The surface that this nanobody covers on its target, a YwbE family protein, centers on an exposed loop and the strands beside it, with short helical stretches at the edges. It offers a mix of charged side chains, small nonpolar patches and backbone groups open to hydrogen bonding.

Target sequence: MGPERQATTRSAIKAGITVDVVQKQDQRSGTLTRGVVSAILTNSATHPHGIKVRLTDGRVGRVQAIINTGADAGQKS

Starting nanobody sequence: QVQLVESGGGLVQAGGSLRLSCTASGRTSSIYRVAWFRQAPGKEREFLATVFWSSGRTYYMDSVKGRFTISRDKGKNTVYLQMDSLKPEDTAVYYCTADTPEELTWIYWGQGTQVTVSS

Structure prediction before any mutation:
């Protein structure tokens, strides 16, 4: 599985990774929200609009990009 | 410091096709995503589609999904919007825009290119 498809595949996402998500209210603007995954909300193995997650601050959105897989401090800048 | 220039707009009959180009210059390595918006007279700007510069992953609004295709050519620093099955309601100024990893919203904008779809 290529890295470009990771946002739509449930198995590529786990709690603790940093992602960019689109929240429902931002779909019309295209604005993304960066945060750390706390829970995976999509039950299916794939979703074409991105895997739905809850972030650690409580916000919910569909993953559009995976930024890092955990401990990489260099990616926060 | 990213400059964006759109081209390819014009007059086309309903049912026709048109391809827009957006060429980026300057600090193009800072680009995270490129998107197309449009604005018809008297209306708010409408987000249409976006492409991630590195991965090529795309996202489309439902209003254009299936009719418009966004793509990018990294070697030419260019993003395209292929518009098919055009309707008079697609008449608008079309804008290319970009964001950065530090700003997750649209901060660089082109001047726009006019698309007019006649019935």
């Amino acid at each position: 599985m290529g890295p470009e498809r990771q946002a739509t595949t449930r198995s590529a996402i786990k709690a603790g990774i940093t992602v960019d998500v689109v929240q429902k209210q931002d779909q019309r603007s295209g604005t993304l929200t960066r945060g750390v995954v706390s829970a995976i909300l999509t039950n299916s193995a794939t979703h074409p609009h991105g895997i739905k997650v809850r972030l650690t601050d409580g916000r919910v959105g569909r993953v559009q990009a995976i930024i890092n897989t955990g401990a990489d401090a260099g990616q926060k800048s | 410091q990213v400059q964006l220039v759109e081209s390819g707009g014009g007059l086309v009959q309903a049912g026709g096709s048109l391809r827009l180009s957006c060429t980026a210059s300057g600090r193009t390595s800072s680009i995270y995503r490129v998107a197309w918006f449009r604005q018809a007279p008297g209306k708010e700007r409408e987000f249409l589609a976006t492409v991630f510069w590195s991965s090529g992953r795309t996202y489309y609004m439902d209003s254009v999904k299936g009719r418009f295709t966004i793509s990018r050519d990294k070697g030419k620093n260019t993003v395209y919007l292929q518009m098919d099955s055009l309707k008079p309601e697609d008449t608008a100024v079309y804008y290319c825009t970009a964001d950065t990893p530090e700003e997750l919203t649209w901060i660089y904008w082109g001047q726009g290119t006019q698309v007019t779809v006649s019935s």

Both chains are numbered sequentially, without an antibody numbering scheme. All structures here are computed, so read every effect on binding as a prediction rather than a measurement.

At the outset, the binder's CDR1 meets target D20, G30 and L32, its CDR2 reaches E4, L32, Q64 and A65, and its CDR3 runs along S29 to R34. Framework residues also take part, with F47 lying against target R28, S29 and G30. Each variant is built on, and compared with, the best design so far, called the template.

## Variant 1: R57N

R57N makes essentially no difference to predicted complex formation. In CDR2, the binder's R57 hydrogen-bonds to the backbone of target Q64, whereas the shorter asparagine finds no lasting partner. Binder M61 also loses its contact with target Q27. Both interactions appear dispensable here, and the template stays as it is.

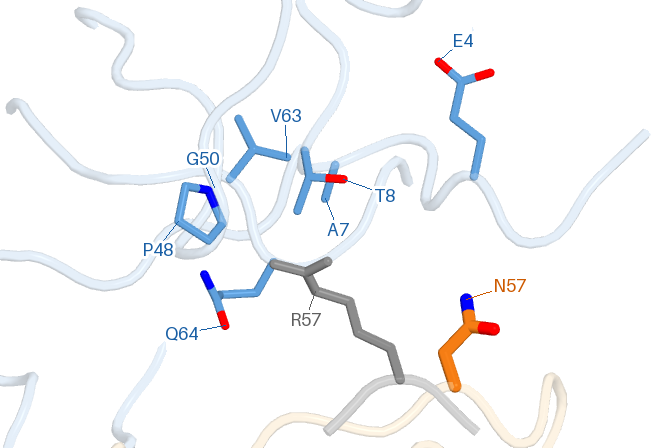
R57N near target E4, A7 and Q64, with the old side chain in gray, the new one in orange and target residues in blue. These views use one predicted model apiece and draw its polar contacts as dashes; the text follows the consensus of the predictions, so the two can differ.

## Variant 2: F52L

With F52L, predicted binding suffers badly. The CDR2 phenylalanine rests on target L32, Q64 and A65, bridging the loop and a strand. The leucine variant cannot be placed reliably on the target, so its contacts are unknown. Leucine is also hydrophobic, which suggests that this patch needs the breadth of a flat ring. F52 stays.

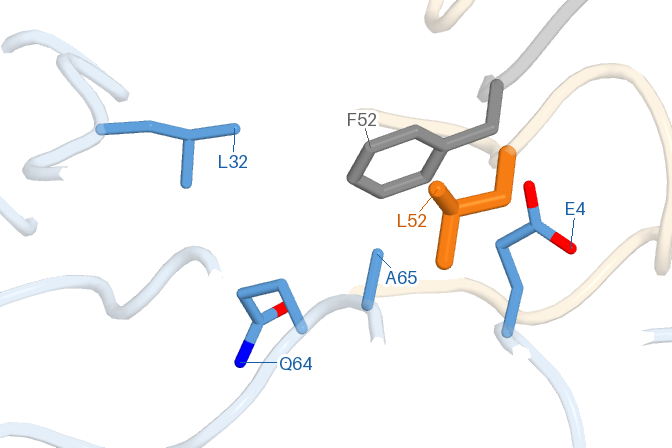
F52L beside target L32, Q64 and A65.

## Variant 3: P101Q

I'd call P101Q neutral for predicted binding. The CDR3 proline only grazes target R34, and glutamine does the same, while binder M61 slips off target Q27. A residue this peripheral probably has little to gain from a polar amide. The mutation is not kept.

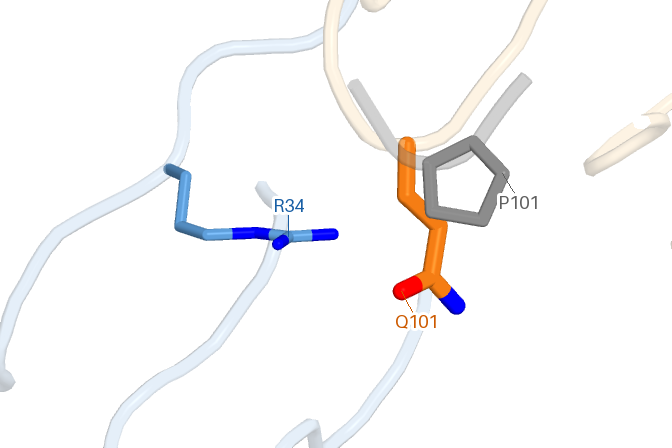
P101Q next to target R34.

## Variant 4: Y32H

Set against the template, Y32H is predicted to be a weaker binder. The CDR1 tyrosine lies against target D20 and hydrogen-bonds to it, a natural pairing of a hydroxyl with a carboxylate. Histidine is aromatic and can donate a hydrogen bond, but its reach may be too short. No dependable binding pose emerges to check this, and tyrosine remains.

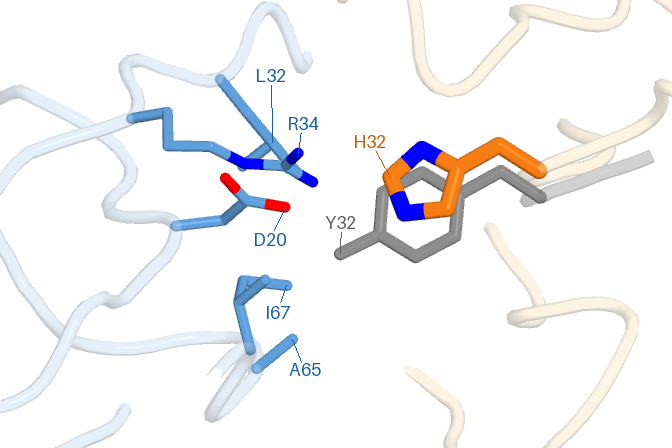
Y32H with target D20, L32 and R34.

## Variant 5: Y32L

As a result of Y32L, predicted affinity falls sharply. Leucine offers target D20 neither a ring nor a hydrogen-bond donor, and the modeled complex has no settled arrangement. A purely nonpolar side chain is plausibly a poor neighbor for this acidic residue. The template is unchanged.

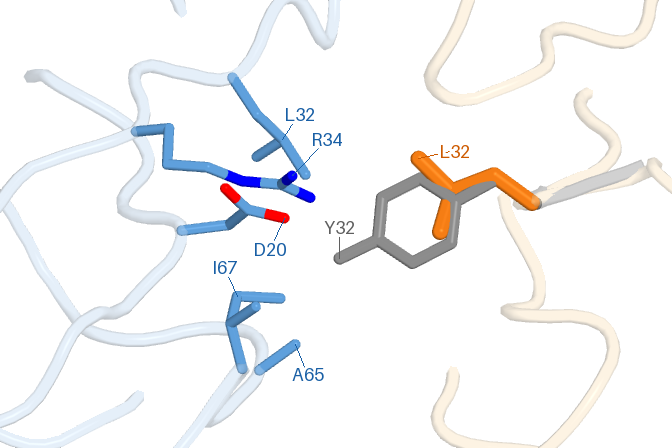
Y32L laid onto the template's pose, near target D20, L32 and R34.

## Variant 6: P101S

P101S leaves predicted complex formation about where it was. Serine, like proline, only brushes target R34. Since both a small and a longer neutral side chain are tolerated, the proline ring seems unnecessary for shaping CDR3. With nothing gained, P101 stays in the template.

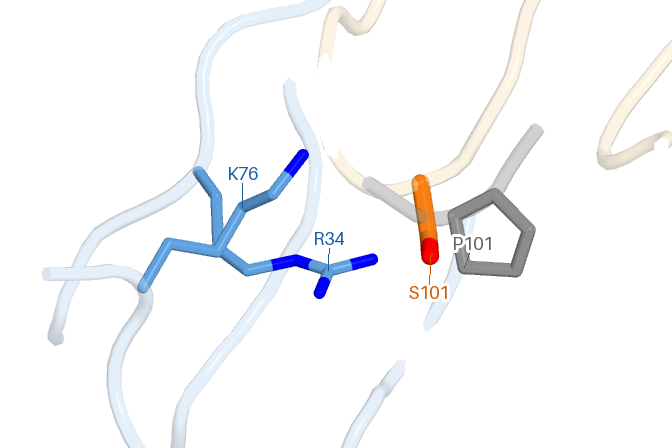
P101S with target R34 and K76.

## Variant 7: Y32N

As for Y32N, predicted binding is much poorer. Asparagine could donate a hydrogen bond, but it is far shorter than the tyrosine that reaches target D20, and again the pose is uncertain. Histidine, the only aromatic replacement tried, costs the least, so ring and hydroxyl probably both matter. Y32 is retained.

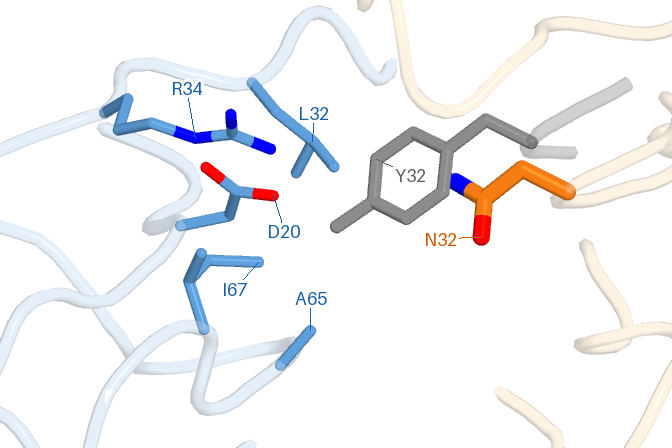
Y32N with target D20, L32 and R34.

## Variant 8: R33T and P101R

I'd call R33T with P101R a heavy loss for predicted binding. In CDR1, R33 hydrogen-bonds to the backbone of target G30 and lies against L32, while P101 only skims R34. The double mutant yields no trustworthy pose. Threonine would struggle to match arginine's reach, but this variant cannot divide the blame between the mutations. Neither is carried forward.

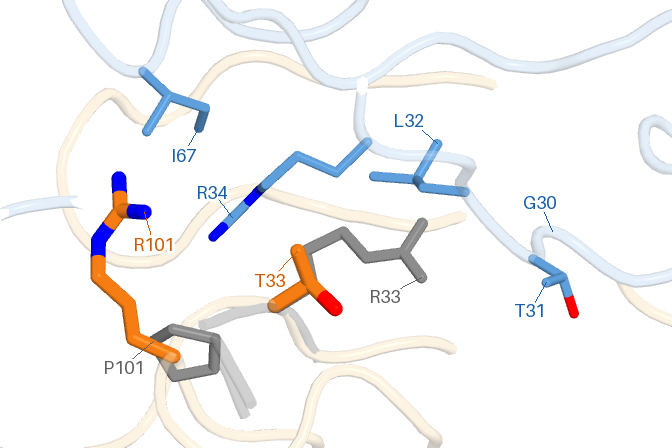
R33T and P101R laid onto the template's pose, near target G30, L32 and R34.

## Variant 9: R57Y

The R57Y variant is predicted to bind about as well as the template. The binder gives up its hydrogen bond to the backbone of target Q64, and the tyrosine settles against target R5 instead. As with asparagine, losing that bond has little apparent cost, and the new contact brings no net benefit. R57 stays.

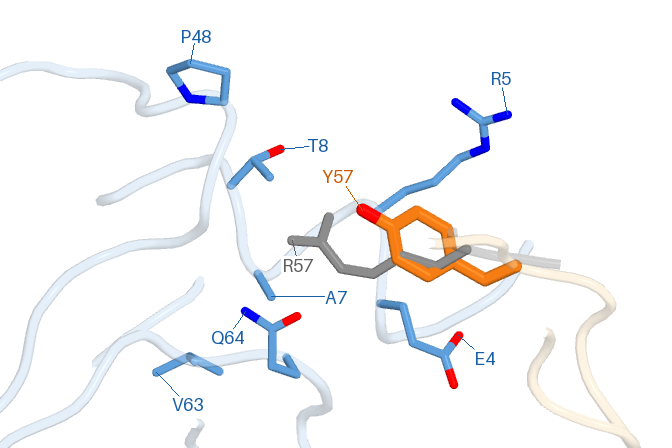
R57Y near target R5, A7 and Q64.

## Variant 10: Y59I

With Y59I, predicted affinity increases. The CDR2 tyrosine makes only glancing contact with target Q27 and Q64, whereas isoleucine packs against Q64. Elsewhere, binder T105 now nestles against target T31, and binder M61 leaves Q27. The compact, branched side chain may suit the aliphatic part of Q64 better and let the binder seat more closely. This variant becomes the template.

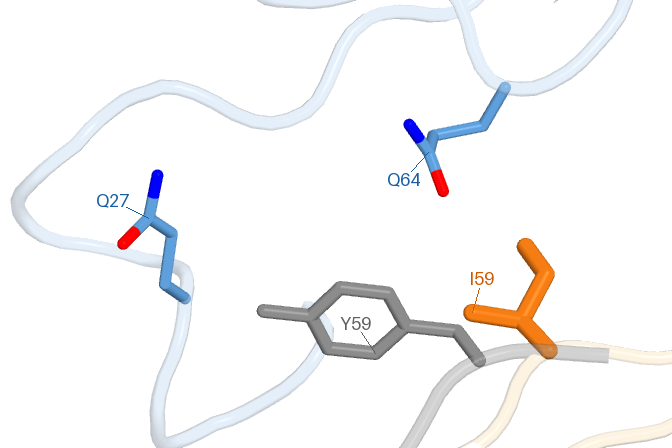
Y59I with target Q27 and Q64.

## Variant 11: S55I

S55I brings a gain in predicted complex formation. In the current template, S55 of CDR2 touches target P3, and isoleucine keeps that partner. Its larger nonpolar surface is likely a better match for the proline ring than a serine hydroxyl is. Binder R57 also gains contact with target A7, and binder L104 with target D20. The template now carries Y59I and S55I.

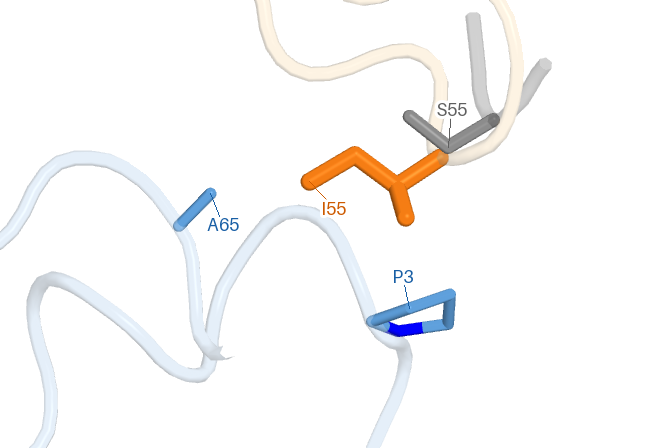
S55I beside target P3 and A65.

## Variant 12: P101R

With P101R alone, predicted binding suffers. Position 101 goes from grazing target R34 to hydrogen-bonding with it through the binder's backbone, and binder R57 gains a hydrogen bond to target Q64. However, binder T105 loses both its hydrogen bond and its packing with target T31. The new bonds may come at the price of a CDR3 shift that disturbs a more valuable contact. The mutation is set aside.

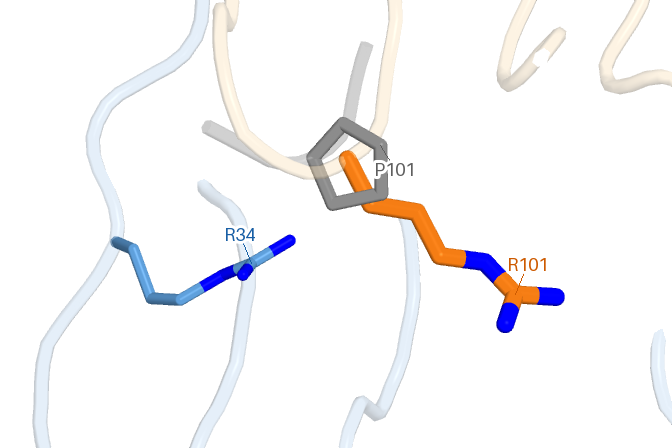
P101R next to target R34.

## Variant 13: R57W and P101R

I'd call R57W with P101R a major setback for predicted binding. In this template, R57 lies against target E4 and A7 and hydrogen-bonds to the backbone of Q64. Tryptophan trades these contacts for one with A65, and binder F52 loses its hold on Q64. R101 only brushes R34, as proline does. The loss exceeds that of P101R alone, suggesting that tryptophan adds to the harm. The pair is discarded.

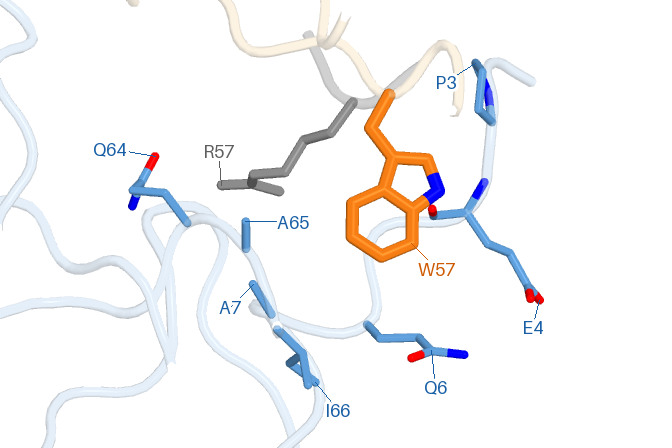
R57W in the double mutant, near target E4, A7, Q64 and A65.

## Variant 14: R57W

Compared with the template, R57W alone is predicted to bind more weakly. Tryptophan replaces the arginine's contacts by packing against target P3, R5 and A65 and hydrogen-bonding to the backbone of E4. Meanwhile, binder F47 loses target R28, F52 loses L32, and I55 loses P3. Asparagine and tyrosine are tolerated on the starting design, so the likely problem is the bulky indole displacing other contacts. R57 is kept.

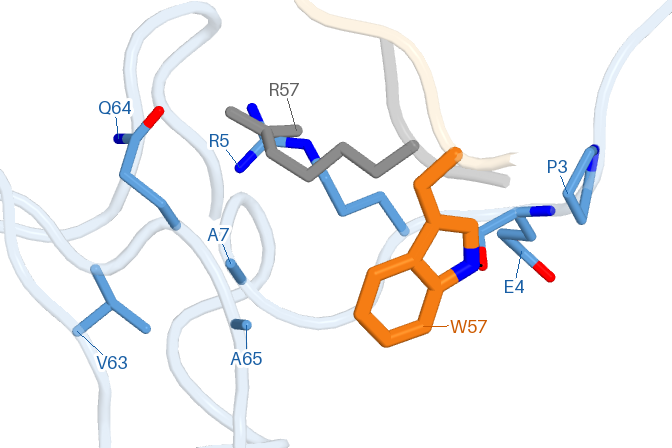
R57W among target P3, E4, R5 and A65.

## Variant 15: T105I

As a result of T105I, predicted affinity drops steeply. The CDR3 threonine hydrogen-bonds to target T31 and packs against it, while isoleucine, which has no hydroxyl, makes no persistent contact. Binder L104 also loses its backbone-to-backbone hydrogen bond with target L32, and binder W106 comes off G30. New hydrogen bonds from binder R57 to Q64 and from the P101 backbone to R34 do not compensate. T105 appears to hold CDR3 in register with the target loop, and it stays.

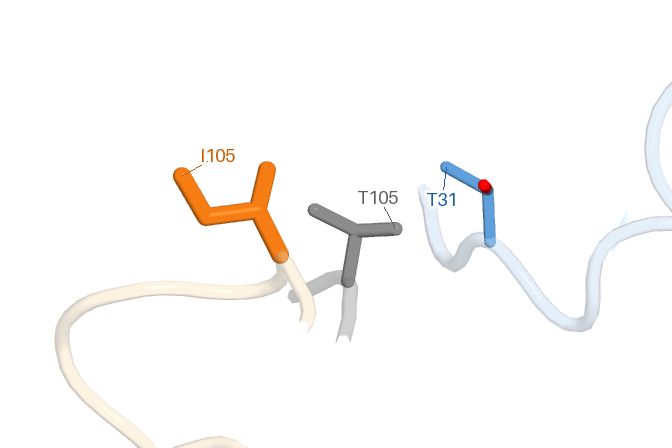
T105I facing target T31.

## Variant 16: P101R and E103S

P101R together with E103S yields a gain in predicted complex formation. Position 101 only skims target R34 before and after, and neither glutamate nor serine at binder position 103 has a stable target partner. Binder L104 even loses its contact with target D20, so the contacts do not explain the gain.

Since P101R alone is unfavorable on this template, E103S seems to make the difference, perhaps by altering the shape or charge of CDR3. It is not tested alone, so whether it needs R101 is unknown. Both mutations are kept.

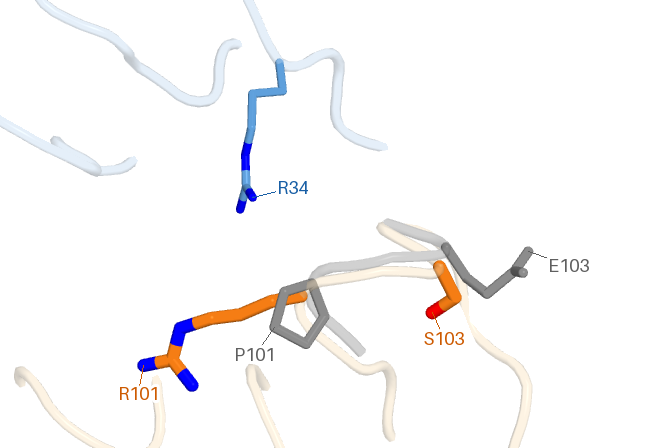
P101R and E103S, with target R34.

## What this target wants

The best design overall carries S55I, Y59I, P101R and E103S. It is predicted to bind far better than the starting nanobody, with a confidently modeled interface.

Final sequence: QVQLVESGGGLVQAGGSLRLSCTASGRTSSIYRVAWFRQAPGKEREFLATVFWSIGRTIYMDSVKGRFTISRDKGKNTVYLQMDSLKPEDTAVYYCTADTRESLTWIYWGQGTQVTVSS

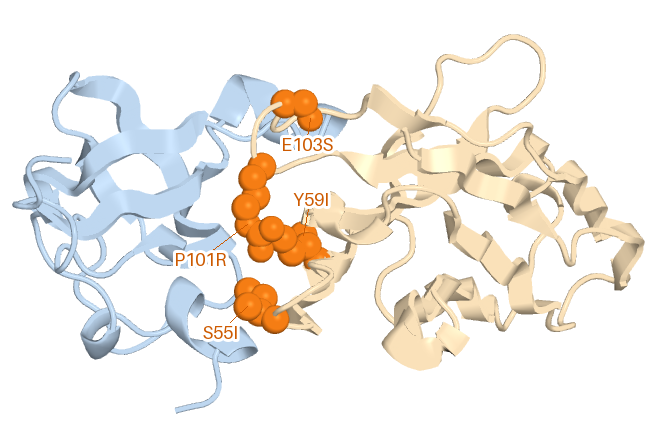
The final complex, with the target in pale blue, the binder in pale orange and side chains that differ from the start as orange spheres.

The predictions favor a binder that keeps tyrosine at position 32 for target D20, phenylalanine at 52 across target L32, Q64 and A65, and threonine at 105 against target T31. Binder R33 is prudent to keep for its bond to the G30 backbone, although it is only replaced in a double mutant. Binder F47, L104 and W106 complete the hold on the target from R28 to R34, but their importance is untested by mutation.

In CDR2, the models favor isoleucine at 55 against target P3 and at 59 against target Q64. Position 57 seems more forgiving, but nothing tried improves on arginine. In CDR3, arginine at 101 is favored only in company with serine at 103.

The predictions argue against smaller side chains at binder positions 32 and 52, tryptophan at 57, and a nonpolar replacement at 105. Above all, they discourage buying new contacts at the edge by loosening the binder's grip on target G30, T31 and L32.